The target is a phage tail protein with this sequence: MVDIAWPPDLMPYKVAFYLQSHVGGAESPITRTTKKYGLSAPRWVARLTFRGGYDGMPHLYEPGGFGPRLDSLLADLEGGLNVAVFHDFRRPMPLRPMMIRSSLVLDAADVGDTHITVRGFAPGAVALGLGDYVGGDGRPHIISHSRTIDAGGTVSGAGSIMADGSGAAIIGVRPHISALIPSGTFAQWPVTGRFELVSEDAGQNETEVGQATEYALDFTEKLV

The starting design is a minibinder of 63 residues: MMDSFDVKQKVFYLVRRAANEKNLKEAKELLKEYKDDEELHAVMMSYVYIVNDERVIEELEDI

Here is the predicted structure of the unmutated complex.
Amino acid sequence: MVDIAWPPDLMPYKVAFYLQSHVGGAESPITRTTKKYGLSAPRWVARLTFRGGYDGMPHLYEPGGFGPRLDSLLADLEGGLNVAVFHDFRRPMPLRPMMIRSSLVLDAADVGDTHITVRGFAPGAVALGLGDYVGGDGRPHIISHSRTIDAGGTVSGAGSIMADGSGAAIIGVRPHISALIPSGTFAQWPVTGRFELVSEDAGQNETEVGQATEYALDFTEKLV
Amino acid sequence: MMDSFDVKQKVFYLVRRAANEKNLKEAKELLKEYKDDEELHAVMMSYVYIVNDERVIEELEDI
Repeated sequence: MVDIAWPPDLMPYKVAFYLQSHVGGAESPITRTTKKYGLSAPRWVARLTFRGGYDGMPHLYEPGGFGPRLDSLLADLEGGLNVAVFHDFRRPMPLRPMMIRSSLVLDAADVGDTHITVRGFAPGAVALGLGDYVGGDGRPHIISHSRTIDAGGTVSGAGSIMADGSGAAIIGVRPHISALIPSGTFAQWPVTGRFELVSEDAGQNETEVGQATEYALDFTEKLV
Repeated sequence: MMDSFDVKQKVFYLVRRAANEKNLKEAKELLKEYKDDEELHAVMMSYVYIVNDERVIEELEDI
């Protein structure tokens, strides 16, 4: 099992990217006794749709088929034996421009934490907002409106999180932090996750004659 | 008359290759053309920041 880096020039035409909790956790068929432990940790689900036959960038795509980069990615995934590394392509960066590019750092965070502190903002500046991502533990964490976002100047009702007088912002996240984050870890974007290919949707072959076909890939986050 | 996907993809292609001044200028014109589409413009600027070339950022940030 190998982590496959996403090809830089390969962009999905349509994106669904959402956090899904396991509903019910029906693990044991022996009885109606469902495994109650949180073995159904929330995980990201992605559906990435690609448009074949696109001719705007000939070296990236070919008429009547999927481009060479998609074909190469599919070969590298080996039917789901390998893990794809990618991000929410709709929001590769925070919605608002960062004032300090690539110099933001994370405070230490433990497994189970529902918030994380990001440092390196200008004091009192707009830091991040609801719907932005933060990482550091190998998973995407979406910034959510949570009562655990403290009064360090944070009111997520306005959609923005403000840095305090020291240039720090306390960020409420979902899912919770899933692996230890050492203090001083750089905040990096895009925030990637590890994804297992679940299915290729053959139903996307319903296209008009002579039109580009769509090819959809379904992924579920691989937590281990 | 490109759709939004084509514009985003073209901007990403151009900014990755902006050592060529023609590509940088073309990316600038696309950002100007779609300046009023706030969501599309924000995504295009995301690619500028992902490439993280200071000269390219300085040229394109003021649009």

The site is made mostly of target loops. The binder's first helix lies against target M11, Y13 and M57, with salt bridges to target D9 and R51. Its third helix covers a nonpolar patch formed by target P92, M93 and P190, and glutamates on its fourth helix pair with target R101. Structures and outcomes alike are computed, not measured, so each change in binding reflects how a variant's predicted interface is rated. Every mutation is made on the working design, the best one so far.

What happens with I50W, in the binder's third helix?

The calculation rates it about the same, and the working design keeps I50. The isoleucine rests on target P92, M93 and P190. Tryptophan holds these contacts and also reaches target H87, so the patch seems to have room for a larger nonpolar side chain without rewarding it.

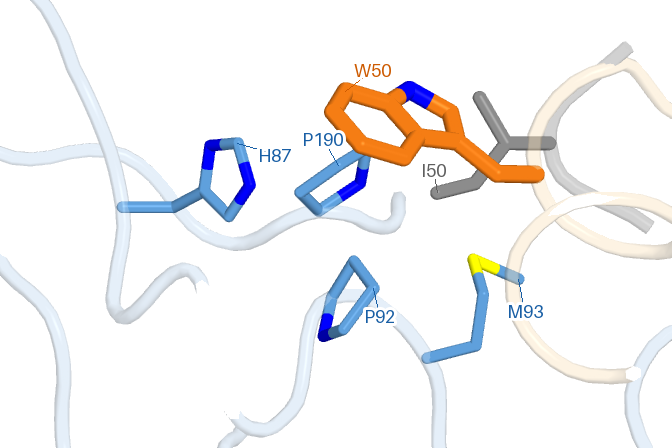
I50W beside target H87, P92, M93 and P190, with the old side chain in gray, the new one in orange and target residues in blue. Only one of the repeated predictions is pictured each time, with dashes for its possible hydrogen bonds; the text counts only contacts that most of the models share.

How does K10Y fare in the first helix?

It is disfavored, so K10 stays. The lysine lies against target M57, probably using the hydrocarbon part of its flexible side chain. With tyrosine, the binder cannot be placed reliably on the target. A rigid ring may fit poorly here, but there are no dependable contacts to confirm that.

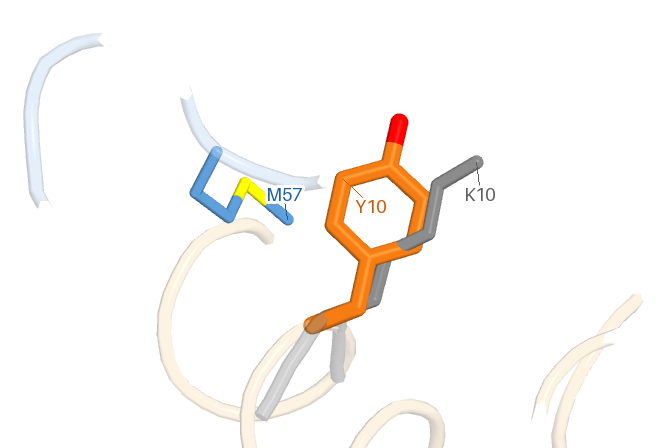
K10Y near target M57, with the variant laid onto the earlier design's pose.

What does F5Q do near the start of that helix?

The calculation disfavors it, and F5 is kept. The binder's phenylalanine sits against target M11, Y13 and R51, whereas the glutamine design has no trustworthy placement. Methionine, tyrosine and arginine all make good partners for an aromatic ring, and a polar amide is probably a poor substitute.

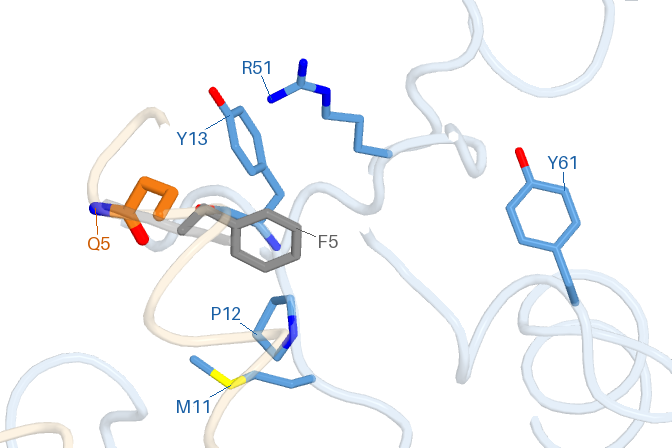
F5Q with target M11, P12, Y13, R51 and Y61.

And Y13L, further along the binder's first helix?

This design comes out about level and is not carried forward. Binder Y13 has no consistent target contact at this stage, while leucine meets target D9, L60 and Y61. Binder R17 also gains a hydrogen bond to the backbone of target L60, but binder Y49 and E54 lose their hold on target R101. Gains on one side may offset losses on the other.

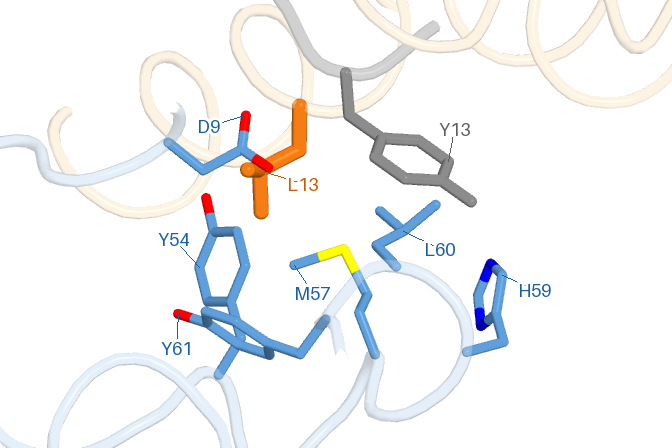
Binder Y13L among target D9, M57, L60 and Y61.

What comes of A42Y, in the third helix?

It is strongly favored by the calculation and becomes the working design. Alanine makes no lasting contact with the target. Tyrosine extends to target R91, M93 and L95 and forms a hydrogen bond with the backbone of M93, while binder Y47 gains one with target H87. The likely benefit is that the ring covers an unused stretch of loop while its hydroxyl finds a polar partner.

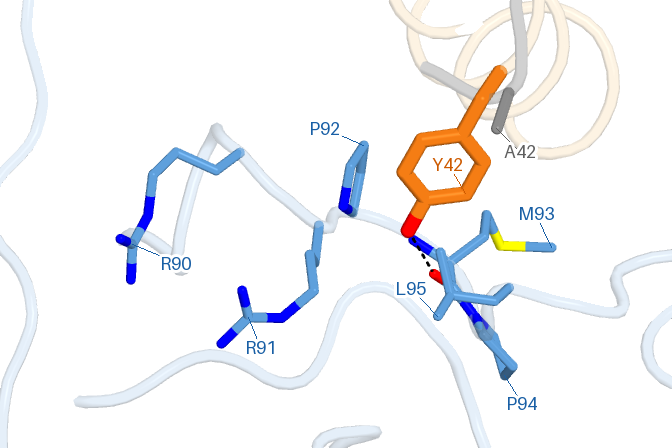
A42Y beside the target loop from R90 to L95.

How does Y42I compare at the same position?

It is disfavored, and Y42 remains. Of the tyrosine's partners, isoleucine touches only target L95, and the backbone hydrogen bond is gone. Binder Y47 also loses its bond to target H87, although binder E61 picks up target M98. Nonpolar character alone appears insufficient at this position.

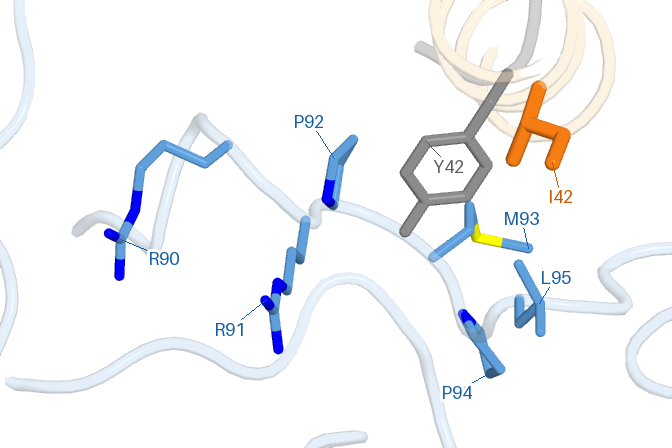
Y42I with target residues R90 through L95.

What about M2R, in the loop at the binder's N terminus?

The calculation disfavors this mutation, so M2 is retained. Neither methionine nor arginine makes regular contact with the target. Binder Y42 loses its contact with target R91 elsewhere, but the contacts at position 2 do not explain the result.

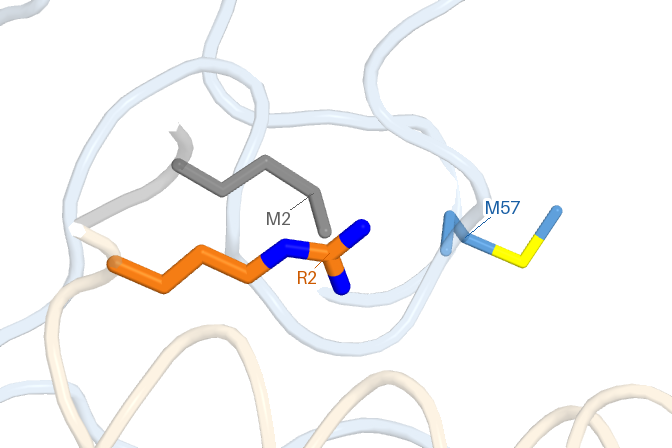
M2R shown with target M57.

Does Q9Y change anything in the first helix?

The outcome is essentially unchanged, and Q9 stays. Glutamine lies against target M11 and Y61. Tyrosine adds target D9, M57 and F66, with a hydrogen bond to the backbone of D9, and binder F5 also reaches target F66. Meanwhile binder Y47 loses target H87 and P92, which may be why broader local contact brings no net gain.

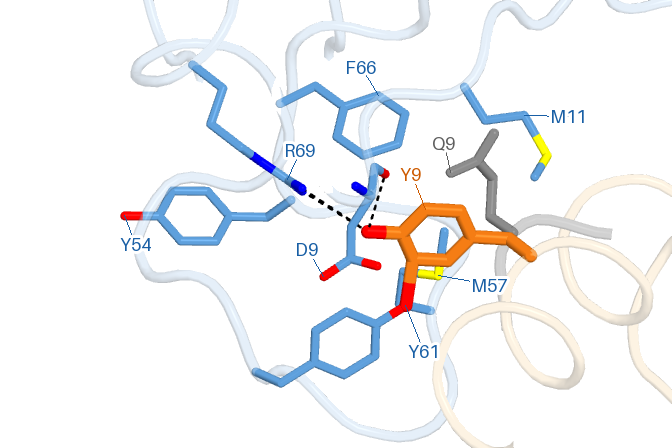
Q9Y surrounded by target D9, M11, M57, Y61 and F66.

Where does I50M leave the design?

It ends up about where it was, so I50 is kept. In the working design, isoleucine touches target M93 and P190. Methionine adds target P92, while binder Y47 gives up target P92 and H87. Together with the tryptophan result, this suggests that position 50 accepts nonpolar side chains of quite different shapes.

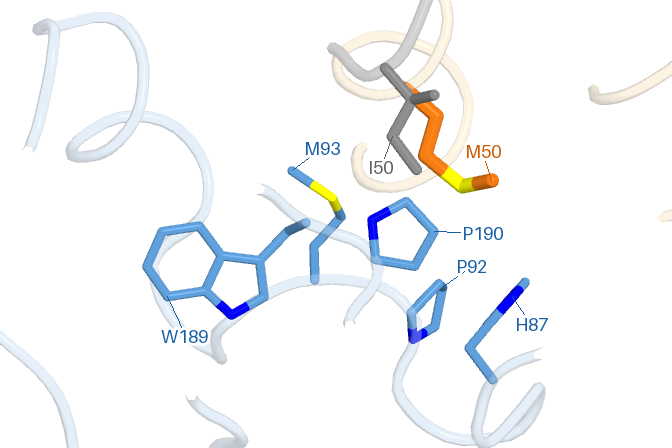
I50M near target H87, P92, M93, W189 and P190.

What is the effect of S46K, in the third helix?

It is strongly disfavored and is dropped. The small serine sits against target P92 and M93, and the lysine design yields no reliable arrangement of the complex. A plausible reading is that the helix comes too close to the target loop here to accommodate a long, charged side chain.

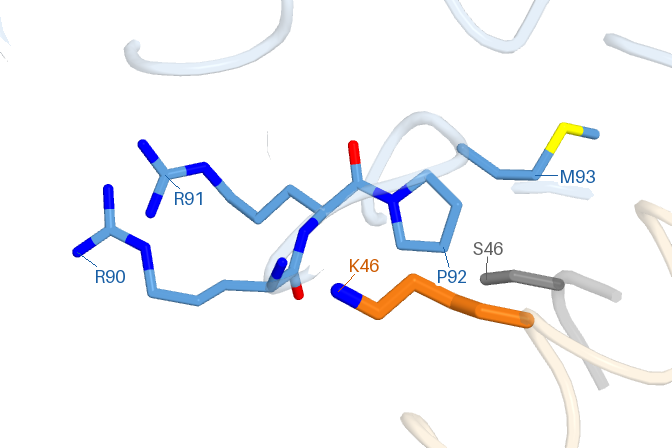
S46K beside target R90 to M93, with the variant overlaid on the earlier design's pose.

How does the neighboring mutation Y47K turn out?

The calculation heavily disfavors it, leaving Y47 in place. Tyrosine contacts target M11 and P92 and hydrogen bonds to target H87, linking separate parts of the site. With lysine, the binder's position becomes uncertain. Putting a charge where a ring meets nonpolar residues is probably costly.

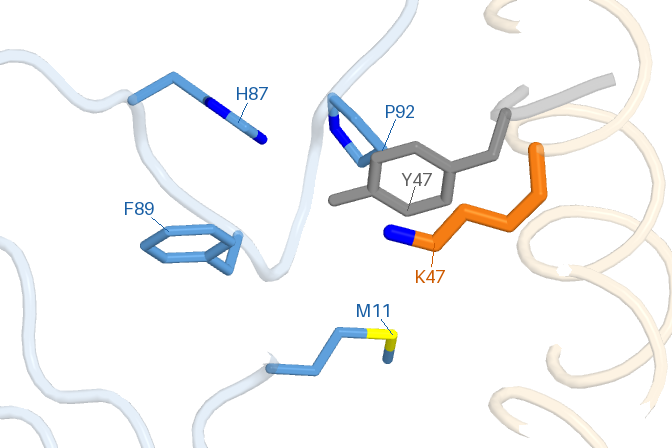
Y47K with target M11, H87, F89 and P92.

What follows from V43K, a turn earlier on that helix?

This design is disfavored and set aside. Valine and lysine both only graze target R90, but nearby contacts disappear: binder Y42 loses target R91, binder S46 loses target P92, and binder Y47 loses its bond to target H87. A positive charge near the target's arginines may unsettle this part of the helix.

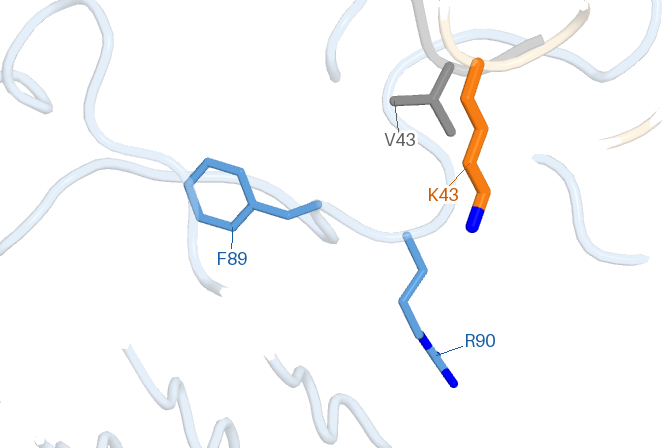
V43K next to target F89 and R90.

And V43I at that position?

It is favored by the calculation and joins A42Y in the working design. Where valine just brushes target R90, isoleucine settles against target P92. Its extra carbon may improve the nonpolar fit without introducing a charge. Binder S46 and Y47 lose contact with that proline, however, and Y47 loses its bond to target H87, so the contacts only partly explain the gain.

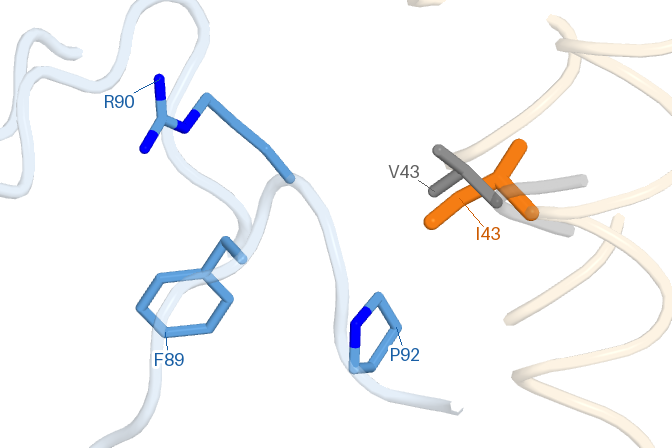
V43I with target F89, R90 and P92.

Back in the first helix, what does F5E do?

It is strongly disfavored, so F5 stays. Phenylalanine now spans target M11, P12, Y13 and R51, of which glutamate keeps only Y13. Binder I43 also loses target P92. No salt bridge forms with target R51, and the glutamine and glutamate results together suggest that this spot needs a broad nonpolar surface.

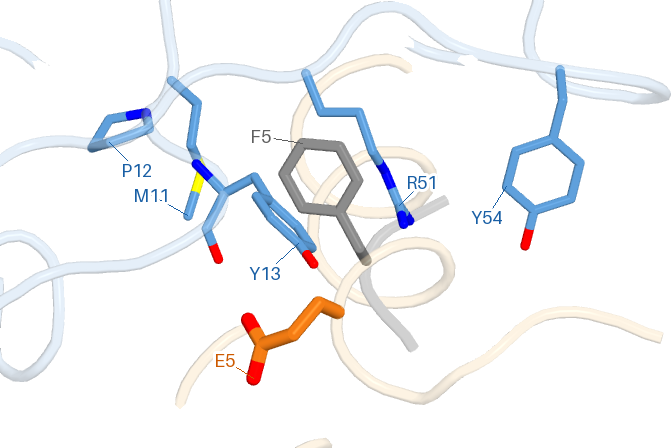
F5E among target M11, P12, Y13, R51 and Y54.

How does Y42F, which removes a hydroxyl, compare?

The calculation disfavors it, and the tyrosine is retained. Binder Y42 lies along target R91, P92, M93 and L95 and bonds to the backbone of M93. Phenylalanine cannot make that hydrogen bond and instead meets target P94, L95 and P97. Since the side chains are otherwise identical, the hydroxyl probably anchors the ring on the loop.

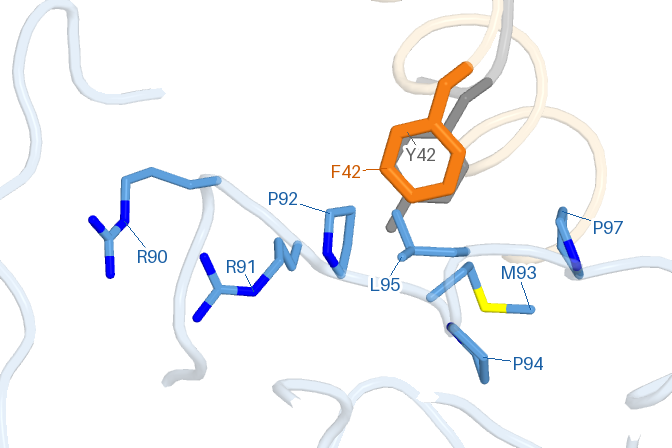
Y42F beside target R90 to L95 and P97.

What happens with Y47D in the third helix?

This mutation is disfavored by a wide margin and is not kept. Tyrosine rests on target M11 in the working design, whereas aspartate finds no stable partner. Binder Q9 also loses target M11, and binder Y42 loses target M93. With both lysine and aspartate faring badly, the position seems to need a large, uncharged side chain.

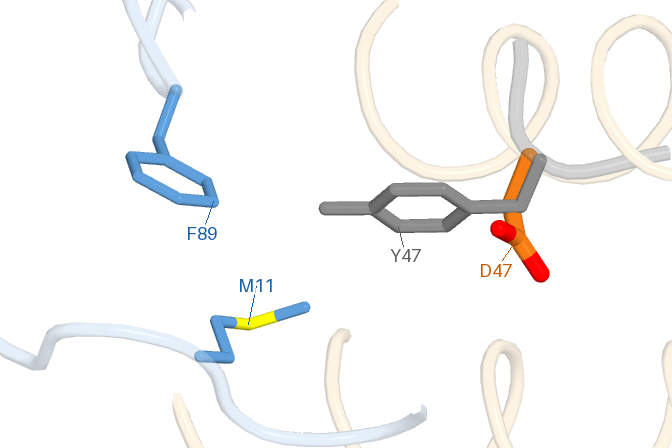
Y47D near target M11 and F89.

What does Y42A, a return to the starting residue, do?

It is strongly disfavored, and Y42 stays. Alanine gives up the backbone hydrogen bond and all of the tyrosine's packing against target R91, P92, M93 and L95. This mirrors A42Y and indicates that the tyrosine still matters with binder I43 beside it.

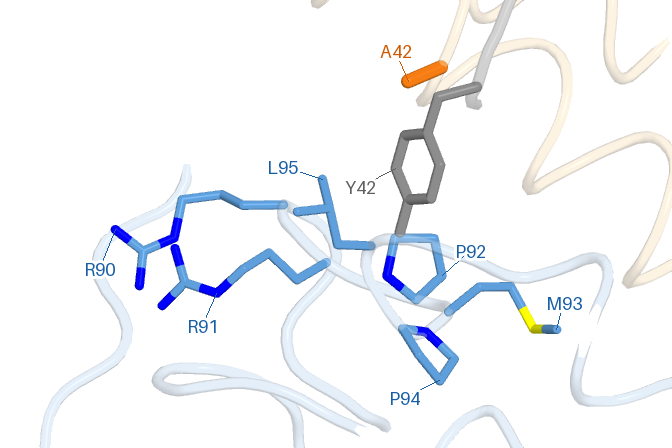
Y42A with the target loop from R90 to L95.

How does R16K fare in the first helix?

The calculation favors it, and it enters the working design. Arginine touches target P8 and D9 and forms a salt bridge with D9. Lysine keeps the interactions with target D9, although it lies near the like charge of target R69. Binder F12 and I50 now reach target P8, while binder R17 leaves both its salt bridge with target D9 and its position near target R69. The smaller side chain may let its neighbors settle better, but no single contact clearly accounts for the gain.

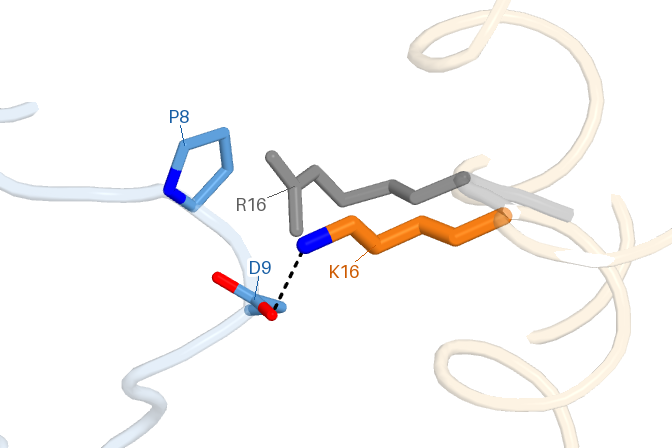
R16K with target P8 and D9.

Which design ranks best overall?

It is R16K/A42Y/V43I, which is strongly favored over the start and has a confidently predicted interface. Its sequence is: MMDSFDVKQKVFYLVKRAANEKNLKEAKELLKEYKDDEELHYIMMSYVYIVNDERVIEELEDI

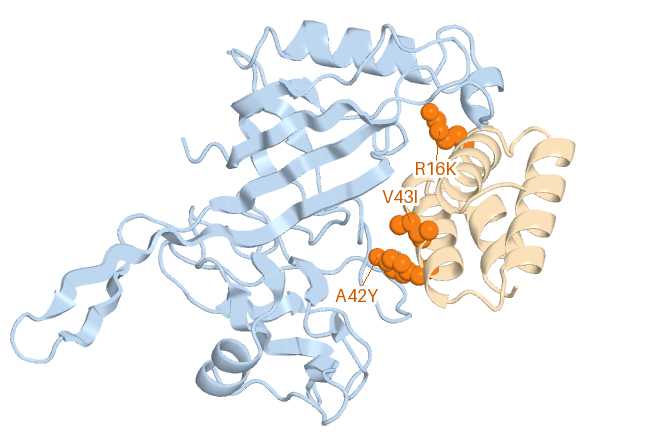
The whole final complex, with the target in pale blue, the binder in pale orange and the side chains of R16K/A42Y/V43I as orange spheres.

What does this target want from a binder?

The predictions favor a helix fitted closely to the target loop from R90 to L95. Tyrosine at binder position 42 brings the largest gain, apparently by combining ring packing with a hydrogen bond to the backbone of target M93; phenylalanine, isoleucine and alanine all fall short. Beside it, the preferred binder residues are isoleucine at 43 against target P92, a small serine at 46 and tyrosine at 47 against target M11. Binder position 50 is more forgiving, with isoleucine, methionine and tryptophan rated similarly.

On the first helix, the predictions favor phenylalanine at 5 over target M11, P12 and Y13, lysine rather than tyrosine at 10, and lysine at 16 paired with target D9. In the final model, binder Q9 and F12 also gather around target M11, and binder Y13 lies on target P58, Y61 and E62. Salt bridges join binder R17 to target E62 and binder E54 and E61 to target R101, although no mutation tests them directly.

The main thing the predictions argue against is charge at the binder's packing positions 5, 43, 46 and 47, and even a neutral amide is disfavored at 5. They also give little reason to add bulk just to touch more of the target, since the larger side chains at 9 and 50 leave predicted binding about the same.